Researcher: The target is a DUF4351 domain-containing protein from Nostocales: MQIVTSWMQKGEKQGELKLLMRLLNRRLGEISPQLMGRIENLSTPELENLGEALLDFSSVADLEAWFENLS

The starting antibody Fv, with each chain numbered sequentially, is: VH: QVQLVQSGAEVKKPGASVKVSCKASGYTSKFHTDHWVRQAPGQGLEWMGRIYGYDGEIKYAPRLQDRVTMTRDTSTSTVYMELSSLRSEDTAVYYCARSVAPEEDYWGQGTTVTVSS VL: DVVMTQSPLSLPVTLGQPASISCKSSQSLVEENRPSLLNWFQQRPGQSPRRLIYEISNRVSGVPDRFSGSGSGTDFTLKISRVEAEDVGVYYCMQRLGGLATFGQGTRLEIK

Computed backbone of the complex, before any changes:
């Protein structure tokens, strides 16, 4: 069993967030500050799910719909 | 442009089951959510459950979860709600609704289900 | 189970006057780092419901600006600044905590 330190978990989230924001900007264009704040506050598993879903986004409306069904 | 058309009215006896269909026409995002909501005569709205279009995940209202089954056929853009072990209290108008992002909601015309002995 | 309690249940209003409808949830709708998914719906006589307000205070496109929503935590309010004849109907709040949903009992707005 591998124990991941809190320092490594924090770094992993930061890296995933950076990549995700670049992909989202490329896919959807500029994201509003409100939506950026929501994305930044996602957990690591939620960020990873968003990364998979964004491949199918056509517009910012799809991102908003994704947030509405998050739970 | 987007329309939800539901199956016709049903009359059932207690203990039976009913299956209501809701066909979507027109384009909506795959990230839509399909809801079922019912309204007994003279009463308010009761949420029954939803299917998320992207992954097909289903959530049911806890009060109904042992009697309701929701399914979908993506090839025909149709969602279904089946309610089993019907009681007179299940007499209601049943609505399907599709929500797409905060700005877009579509509602079916409603299906009247009457449960009487 | 989140219970949504509306008041009043019946609201007679003089045309042109303001109306206010309260909705209280049995538990806080605040989730860490997520918007509170509190919605308001209108059902006109003989029609299917339609959404007016999402995320407490955002009007759906095409909804007149005389409608406004406010609140936080467990207490929410829908206001109509000047009631018009077309506003007759039943108004419902609805929450979506945890991916589930519950409606309030509804408030019937009538012109007196």
């Amino acid at each position: 069993m591998q124990i991941v330190t809190s320092w490594m978990q924090k770094g992993e989230k930061q890296g995933e967030l950076k990549l995700l924001m670049r992909l989202l900007n490329r896919r959807l264009g500029e994201i509003s500050p409100q939506l950026m704040g929501r994305i930044e506050n996602l957990s690591t598993p939620e960020l990873e799910n968003l990364g998979e879903a964004l491949l199918d986004f056509s517009s910012v409306a799809d991102l908003e719909a994704w947030f509405e069904n998050l739970s | 442009q987007v329309q939800l058309v539901q199956s016709g009215a049903e009359v059932k006896k207690p203990g039976a089951s009913v299956k209501v269909s809701c066909k979507a026409s027109g384009y909506t995002s795959k990230f839509h959510t399909d809801h079922w909501v019912r309204q007994a005569p003279g009463q308010g709205l009761e949420w029954m459950g939803r299917i998320y279009g992207y992954d097909g995940e289903i959530k049911y209202a806890p009060r109904l979860q042992d009697r309701v089954t929701m399914t979908r056929d993506t090839s025909t853009s149709t969602v279904y709600m089946e309610l089993s072990s019907l009681r007179s209290e299940d007499t209601a108008v049943y609505y399907c609704a599709r929500s797409v992002a905060p700005e877009e909601d579509y509602w079916g015309q409603g299906t009247t289900v009457t449960v009487s002995s | 189970d989140v219970v949504m309690t509306q008041s009043p249940l019946s609201l007679p209003v003089t045309l042109g006057q303001p109306a206010s409808i309260s909705c209280k949830s049995s538990q806080s709708l605040v989730e860490e780092n997520r918007p509170s998914l509190l919605n308001w719906f209108q059902q006109r006589p003989g029609q299917s419901p339609r959404r007016l307000i999402y995320e407490i205070s955002n009007r759906v496109s095409g909804v007149p600006d005389r409608f406004s929503g406010s609140g936080s935590g467990t207490d929410f309010t829908l206001k109509i600044s000047r009631v018009e004849a077309e506003d007759v109907g039943v108004y419902y709040c609805m929450q979506r905590l945890g991916g589930l949903a519950t409606f309030g009992q509804g408030t019937r707005l009538e012109i007196k």

Modeller: All structures and changes in binding here are computed by a model that assesses predicted interfaces, and none is measured.

Researcher: The first mutant is VH K30R, in CDR-H1. The lysine lies against target D56 and forms a salt bridge with it. How does arginine compare?

Modeller: It scores about level with the start, so lysine stays. Arginine keeps the salt bridge without the packing, and VH F31 gains contact with target A53. Either positive side chain seems able to pair with this aspartate.

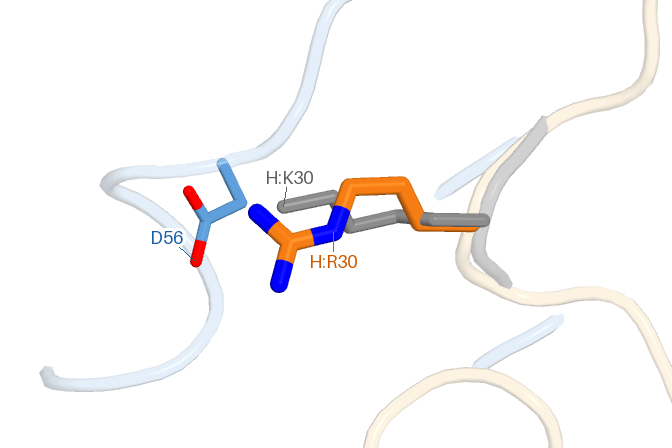
VH K30R beside target D56, with the old side chain gray, the new one orange and the target's residues blue. Only one of the repeated predictions is pictured each time, with dashes for its possible hydrogen bonds; the text goes by what most predictions agree on, which may be fewer bonds.

Researcher: What about VH A101T? This CDR-H3 alanine rests against target A61.

Modeller: Predicted affinity increases, making this the best design so far. Threonine sits against target A65 instead, and VH F31 gains packing with target A53, A65 and W66, although VL E55 loses its salt bridge to target R38. The larger, branched side chain may shift the fit so that the phenylalanine settles more fully onto the target's helices.

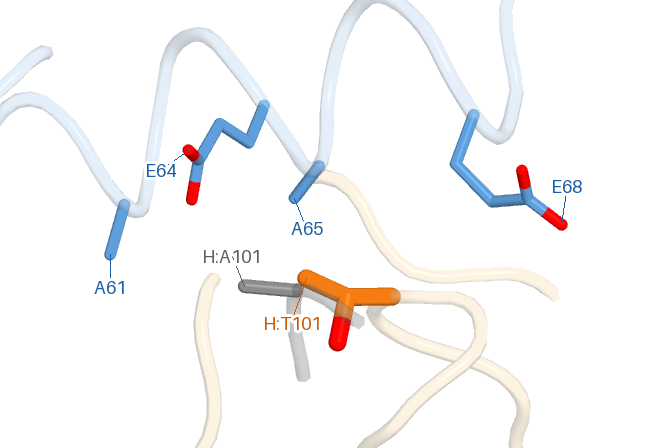
VH A101T with target A61, E64, A65 and E68.

Researcher: With VH T101 carried forward, its neighbour P102 lies against target E68. What does VH P102N do?

Modeller: Predicted affinity is essentially unchanged, and proline stays. Asparagine still touches target E68 and adds a hydrogen bond to it, but VL R96 loses its salt bridge to that glutamate. One polar interaction probably offsets the other.

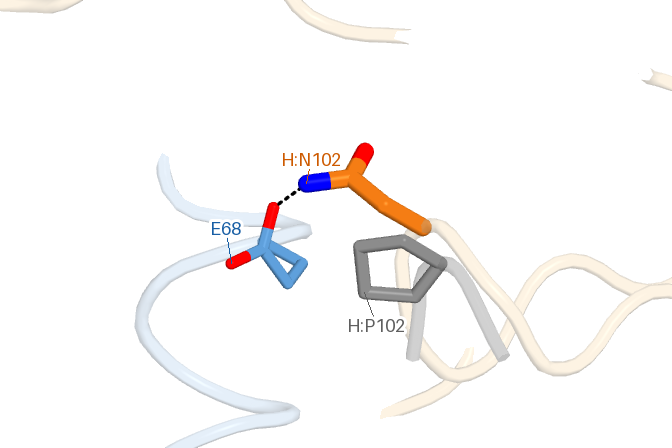
VH P102N next to target E68.

Researcher: VL R96, in CDR-L3, makes that salt bridge and also hydrogen bonds to the backbone of target E68. How does VL R96Y fare?

Modeller: It scores far below the best design so far and is dropped. No reliable binding arrangement is predicted, so the tyrosine's contacts are unknown. A neutral ring cannot form a salt bridge, which plausibly matters on this acidic surface.

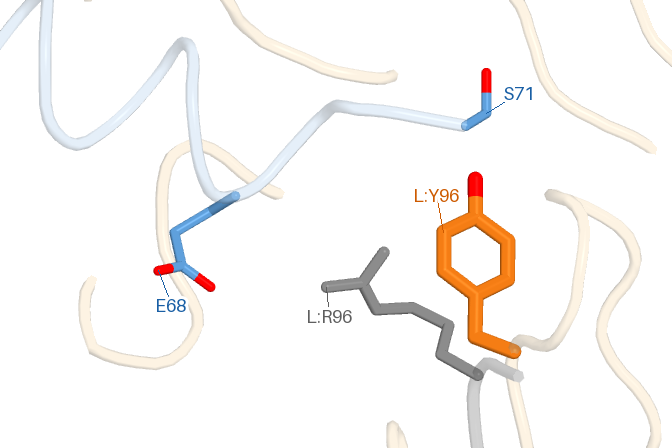
VL R96Y with target E68 and S71.

Researcher: VH S99, in CDR-H3, only grazes target N69. What happens with VH S99D?

Modeller: Predicted affinity decreases sharply, so serine stays. The model cannot place this mutant on the target with confidence. A likely cause is repulsion between the added negative charge and target E68.

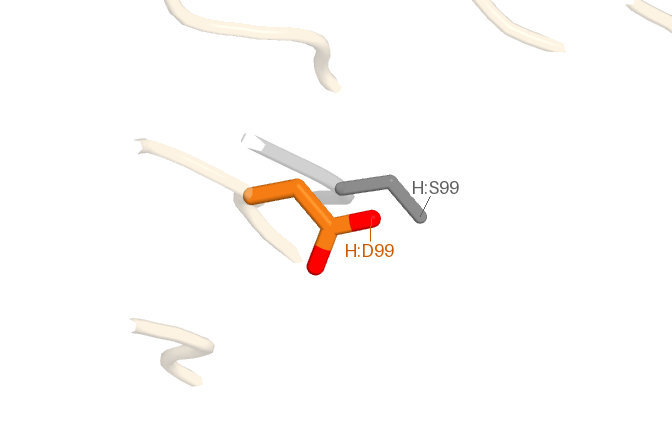
VH S99D, with no target residue close enough to be drawn.

Researcher: In CDR-H2, VH Y52 leans on target N69. What about VH Y52S?

Modeller: The two score about the same, and the swap is not kept. Serine has no consistent contact with the target, while VH R50 gains a hydrogen bond to target S71. Either the ring contributes little or the new bond makes up for its removal.

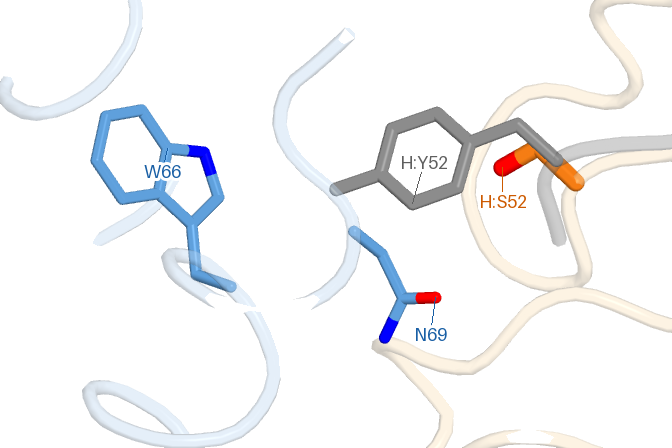
VH Y52S near target W66 and N69.

Researcher: VH H32, in CDR-H1, has only a glancing contact with target N69. How does VH H32T compare?

Modeller: It scores below the best design so far, so histidine stays. Threonine makes no lasting target contact. The backbones of VH F31 and V100 lose their hydrogen bonds to target N69, and F31 loses touch with target A53. Contacts return between VH T101 and target A61 and between VL E55 and target R38, apparently without compensating. Histidine may help by holding the surrounding loops in shape.

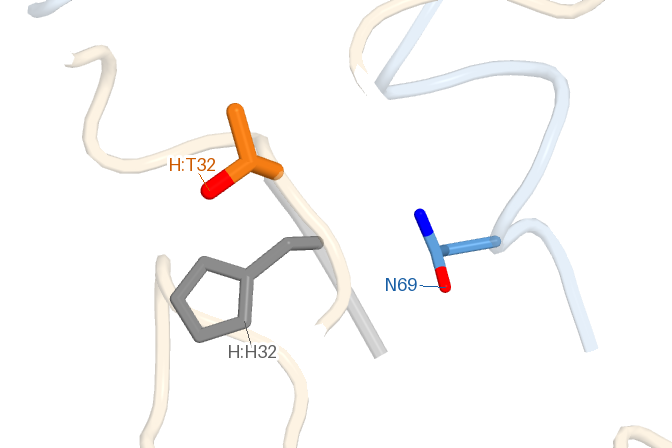
VH H32T beside target N69.

Researcher: What does VL R96W do, replacing the arginine that holds both the side chain and backbone of target E68?

Modeller: Predicted affinity decreases greatly, and arginine is retained. As with tyrosine, the modelled complex is too uncertain to describe. Both results suggest that aromatic bulk cannot stand in for a flexible, positively charged hydrogen bond donor here.

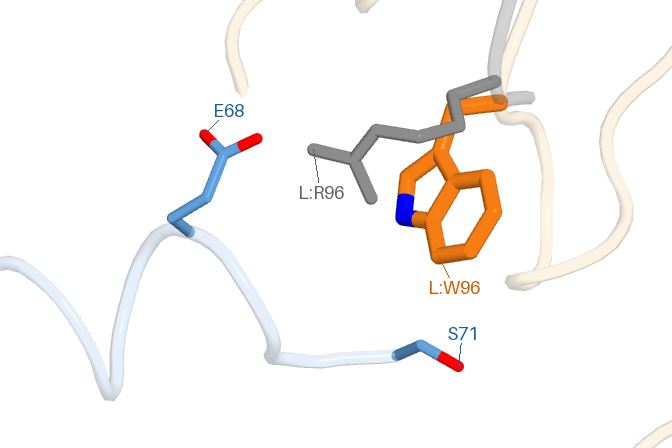
VL R96W with target E68 and S71.

Researcher: VH F31 nestles among target A53, D56, F57, D62, A65 and W66, and its backbone hydrogen bonds to target N69. What about VH F31M?

Modeller: That mutant scores far below the best design so far and is set aside. It yields no dependable structure of the complex. Methionine is also hydrophobic, but its thin, flexible chain probably fills this site less well than a broad, rigid ring.

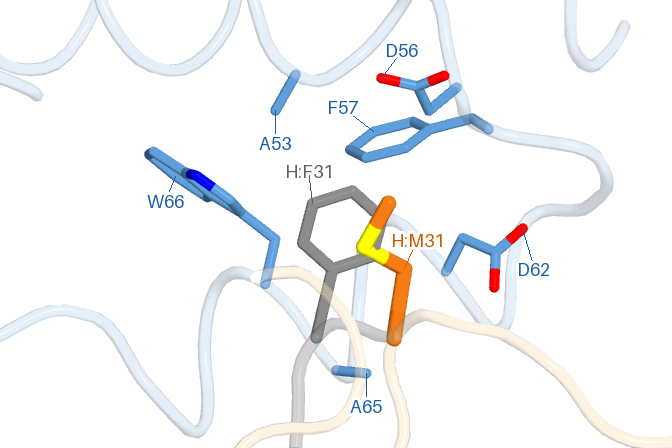
VH F31M among target A53, D56, F57, D62, A65 and W66.

Researcher: VH T33, also in CDR-H1, hydrogen bonds to target N69. How does VH T33D fare?

Modeller: There is a large decrease in predicted affinity, so threonine stays. The antibody's placement is uncertain, leaving no contacts to interpret. Partly burying a carboxylate against an already acidic target could be costly.

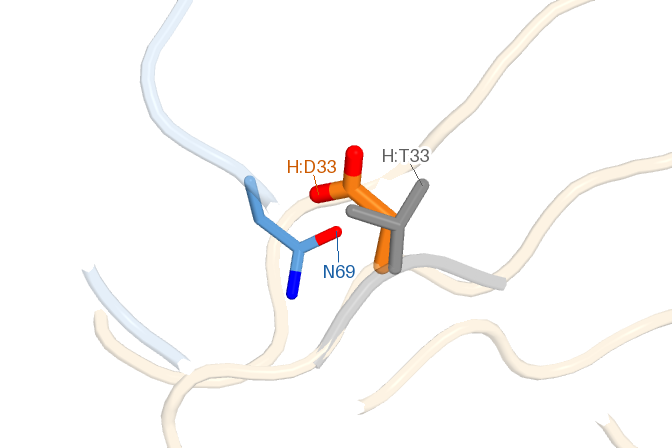
VH T33D next to target N69.

Researcher: Back at the tyrosine lying against target N69, what does VH Y52K do?

Modeller: It scores above the best design so far and takes its place. Lysine hydrogen bonds to the backbone of target N69 and L70 and rests against S71, where the last helix gives way to the chain's end. Its long reach and charged amino group probably suit the backbone carbonyls exposed there.

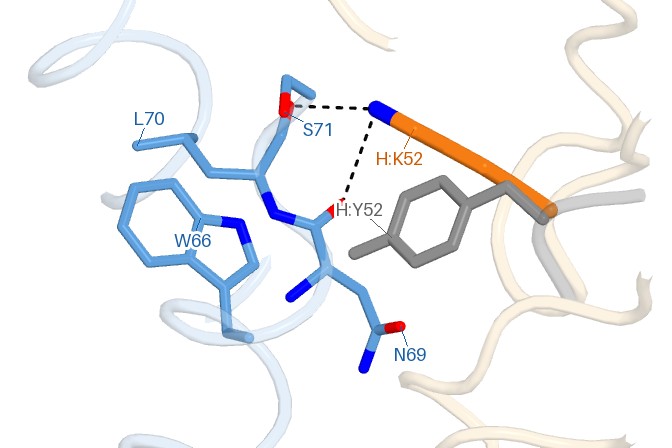
VH Y52K with target W66, N69, L70 and S71.

Researcher: On VH A101T+Y52K, VH T33 hydrogen bonds to target N69 through both backbone and side chain. What does VH T33D do in this setting?

Modeller: It again scores far below the best design so far and is discarded. This time the contacts can be read: aspartate touches target N69 but makes neither hydrogen bond. VH K52 also loses its packing with target S71, though the VH S99 backbone gains a bond to target N69. This fits the idea of a negative charge held at the interface without a partner.

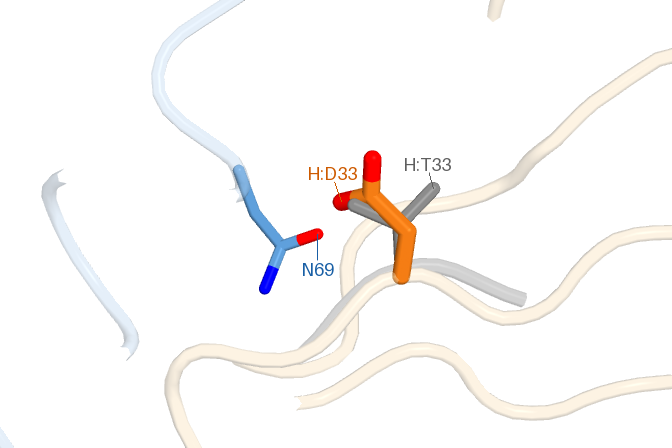
Close-up of VH T33D and target N69.

Researcher: VH K52 bonds to the backbone of target N69 and L70 and touches S71. What about VH K52W?

Modeller: Predicted affinity decreases steeply, and lysine stays. Tryptophan lies against target W66 and N69 without lysine's hydrogen bonds. Others disappear too, from the VH T33 backbone to target N69, VH R50 to the target S71 backbone, and VH Y54 to target D56. VL P35 gains contact with target R38. The bulky ring may be nudging the wider interface out of position.

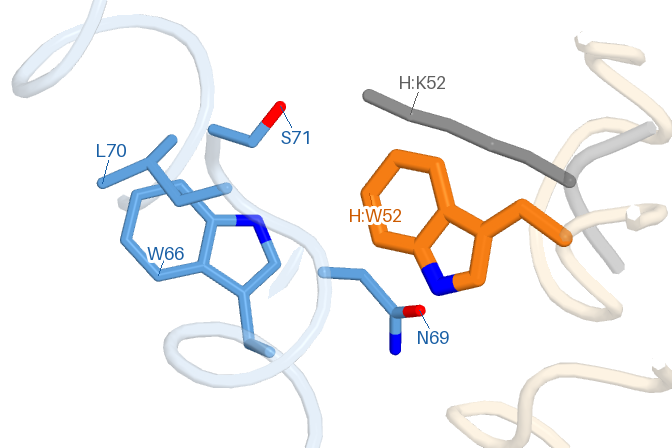
VH K52W with target W66, N69, L70 and S71.

Researcher: How does VH S99H compare, at the serine that just brushes target N69?

Modeller: Predicted affinity increases, and this becomes the best design so far. Histidine lies against target E68 and hydrogen bonds to it, while the framework residue VL R51 loses its salt bridge to that glutamate. A donor long enough to reach the carboxylate seems to suit this position, which also fits the result with aspartate.

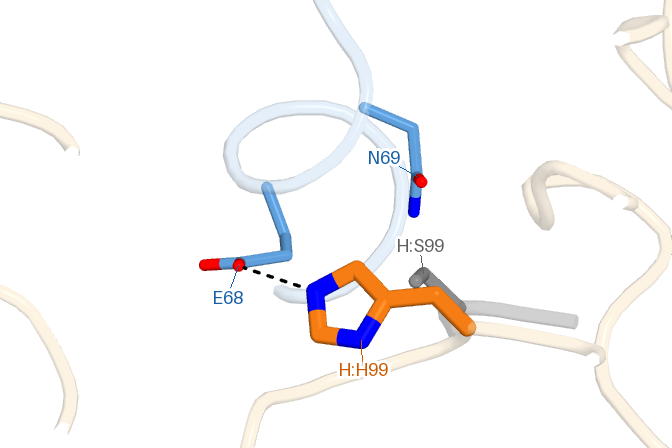
VH S99H beside target E68 and N69.

Researcher: The design now carries VH A101T+Y52K+S99H. What does VH T33A do, given threonine's hydrogen bonds to target N69?

Modeller: Predicted affinity hardly moves, and threonine is kept. Alanine simply touches target N69, and the VH H99 backbone gains a hydrogen bond to that residue. Threonine's bonds therefore look replaceable, suggesting that aspartate's penalty comes more from its charge or shape than from their loss.

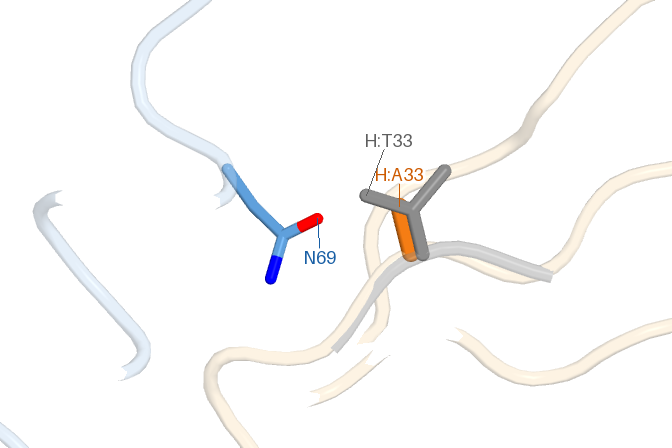
VH T33A next to target N69.

Researcher: With VH H99 present, VH K52 still reaches the backbone of target N69 and L70 and lies against S71. How does VH K52W fare here?

Modeller: It scores below the best design so far, so lysine remains. Tryptophan contacts only target W66. No contacts are lost elsewhere this time, which points to the loss of lysine's own interactions as the likely cost.

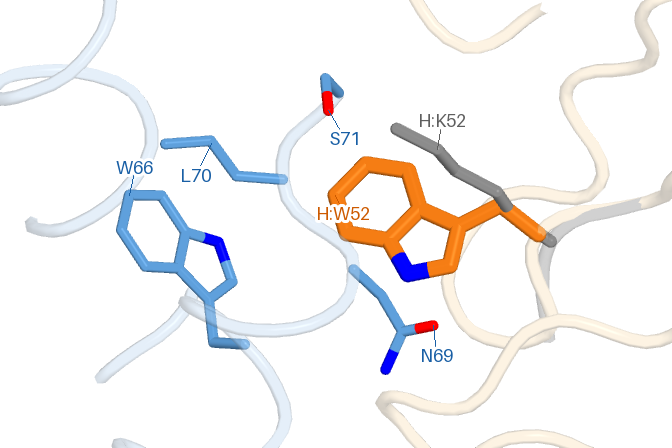
Close-up of VH K52W among target W66, N69, L70 and S71.

Researcher: VH S29, in CDR-H1, hydrogen bonds to target D62. What about VH S29T?

Modeller: It scores on a par with the best design so far, and serine stays. Threonine makes the same hydrogen bond, and its extra methyl group appears to matter little.

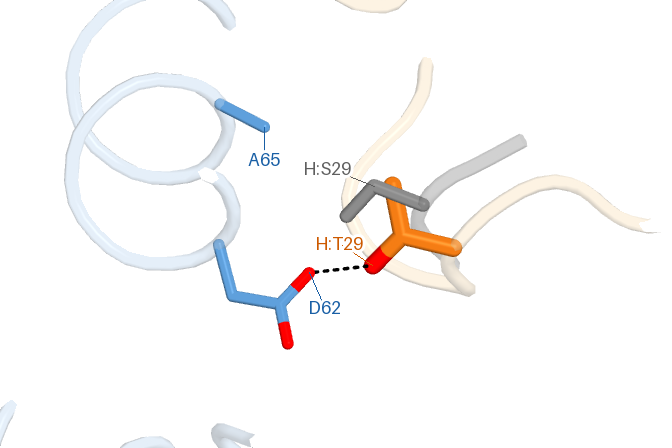
VH S29T with target D62 and A65.

Researcher: Which design comes out best overall?

Modeller: VH A101T+Y52K+S99H, which scores far above the start and has a confidently predicted interface. Its sequence is: VH: QVQLVQSGAEVKKPGASVKVSCKASGYTSKFHTDHWVRQAPGQGLEWMGRIKGYDGEIKYAPRLQDRVTMTRDTSTSTVYMELSSLRSEDTAVYYCARHVTPEEDYWGQGTTVTVSS VL: DVVMTQSPLSLPVTLGQPASISCKSSQSLVEENRPSLLNWFQQRPGQSPRRLIYEISNRVSGVPDRFSGSGSGTDFTLKISRVEAEDVGVYYCMQRLGGLATFGQGTRLEIK

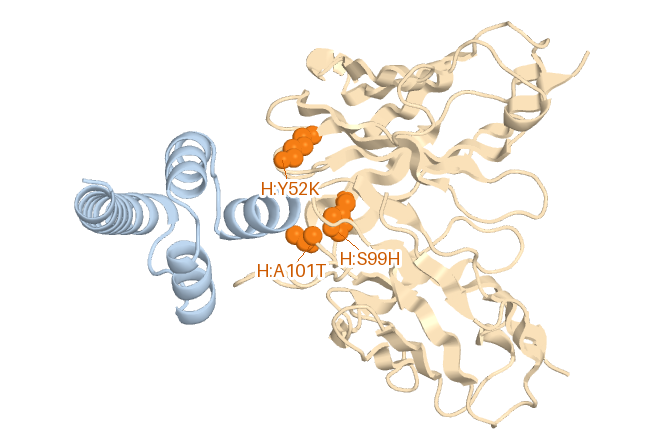
The whole final complex, with the target pale blue, the binder pale orange and side chains that differ from the start as orange spheres.

Researcher: What does this target want from a binder?

Modeller: The predictions favor an aromatic anchor surrounded by hydrogen bond donors and positive charges. VH F31 is the anchor, set among target A53, F57, A65 and W66, and it packs more extensively with threonine at VH 101. Target E68 is best served by arginine at VL 96 and histidine at VH 99, and the backbone of target N69 and L70 by lysine at VH 52. Histidine at VH 32 is favored despite little direct contact. VH Y54 and VL R34 engage target D56 and E46 respectively, though no swap tests them.

There is room for serine or threonine at VH 29, lysine or arginine at VH 30, threonine or alanine at VH 33, and proline or asparagine at VH 102. The predictions disfavor aspartate at VH 33 or 99, tyrosine or tryptophan at VL 96, tryptophan at VH 52, threonine at VH 32, and methionine in place of the VH F31 ring.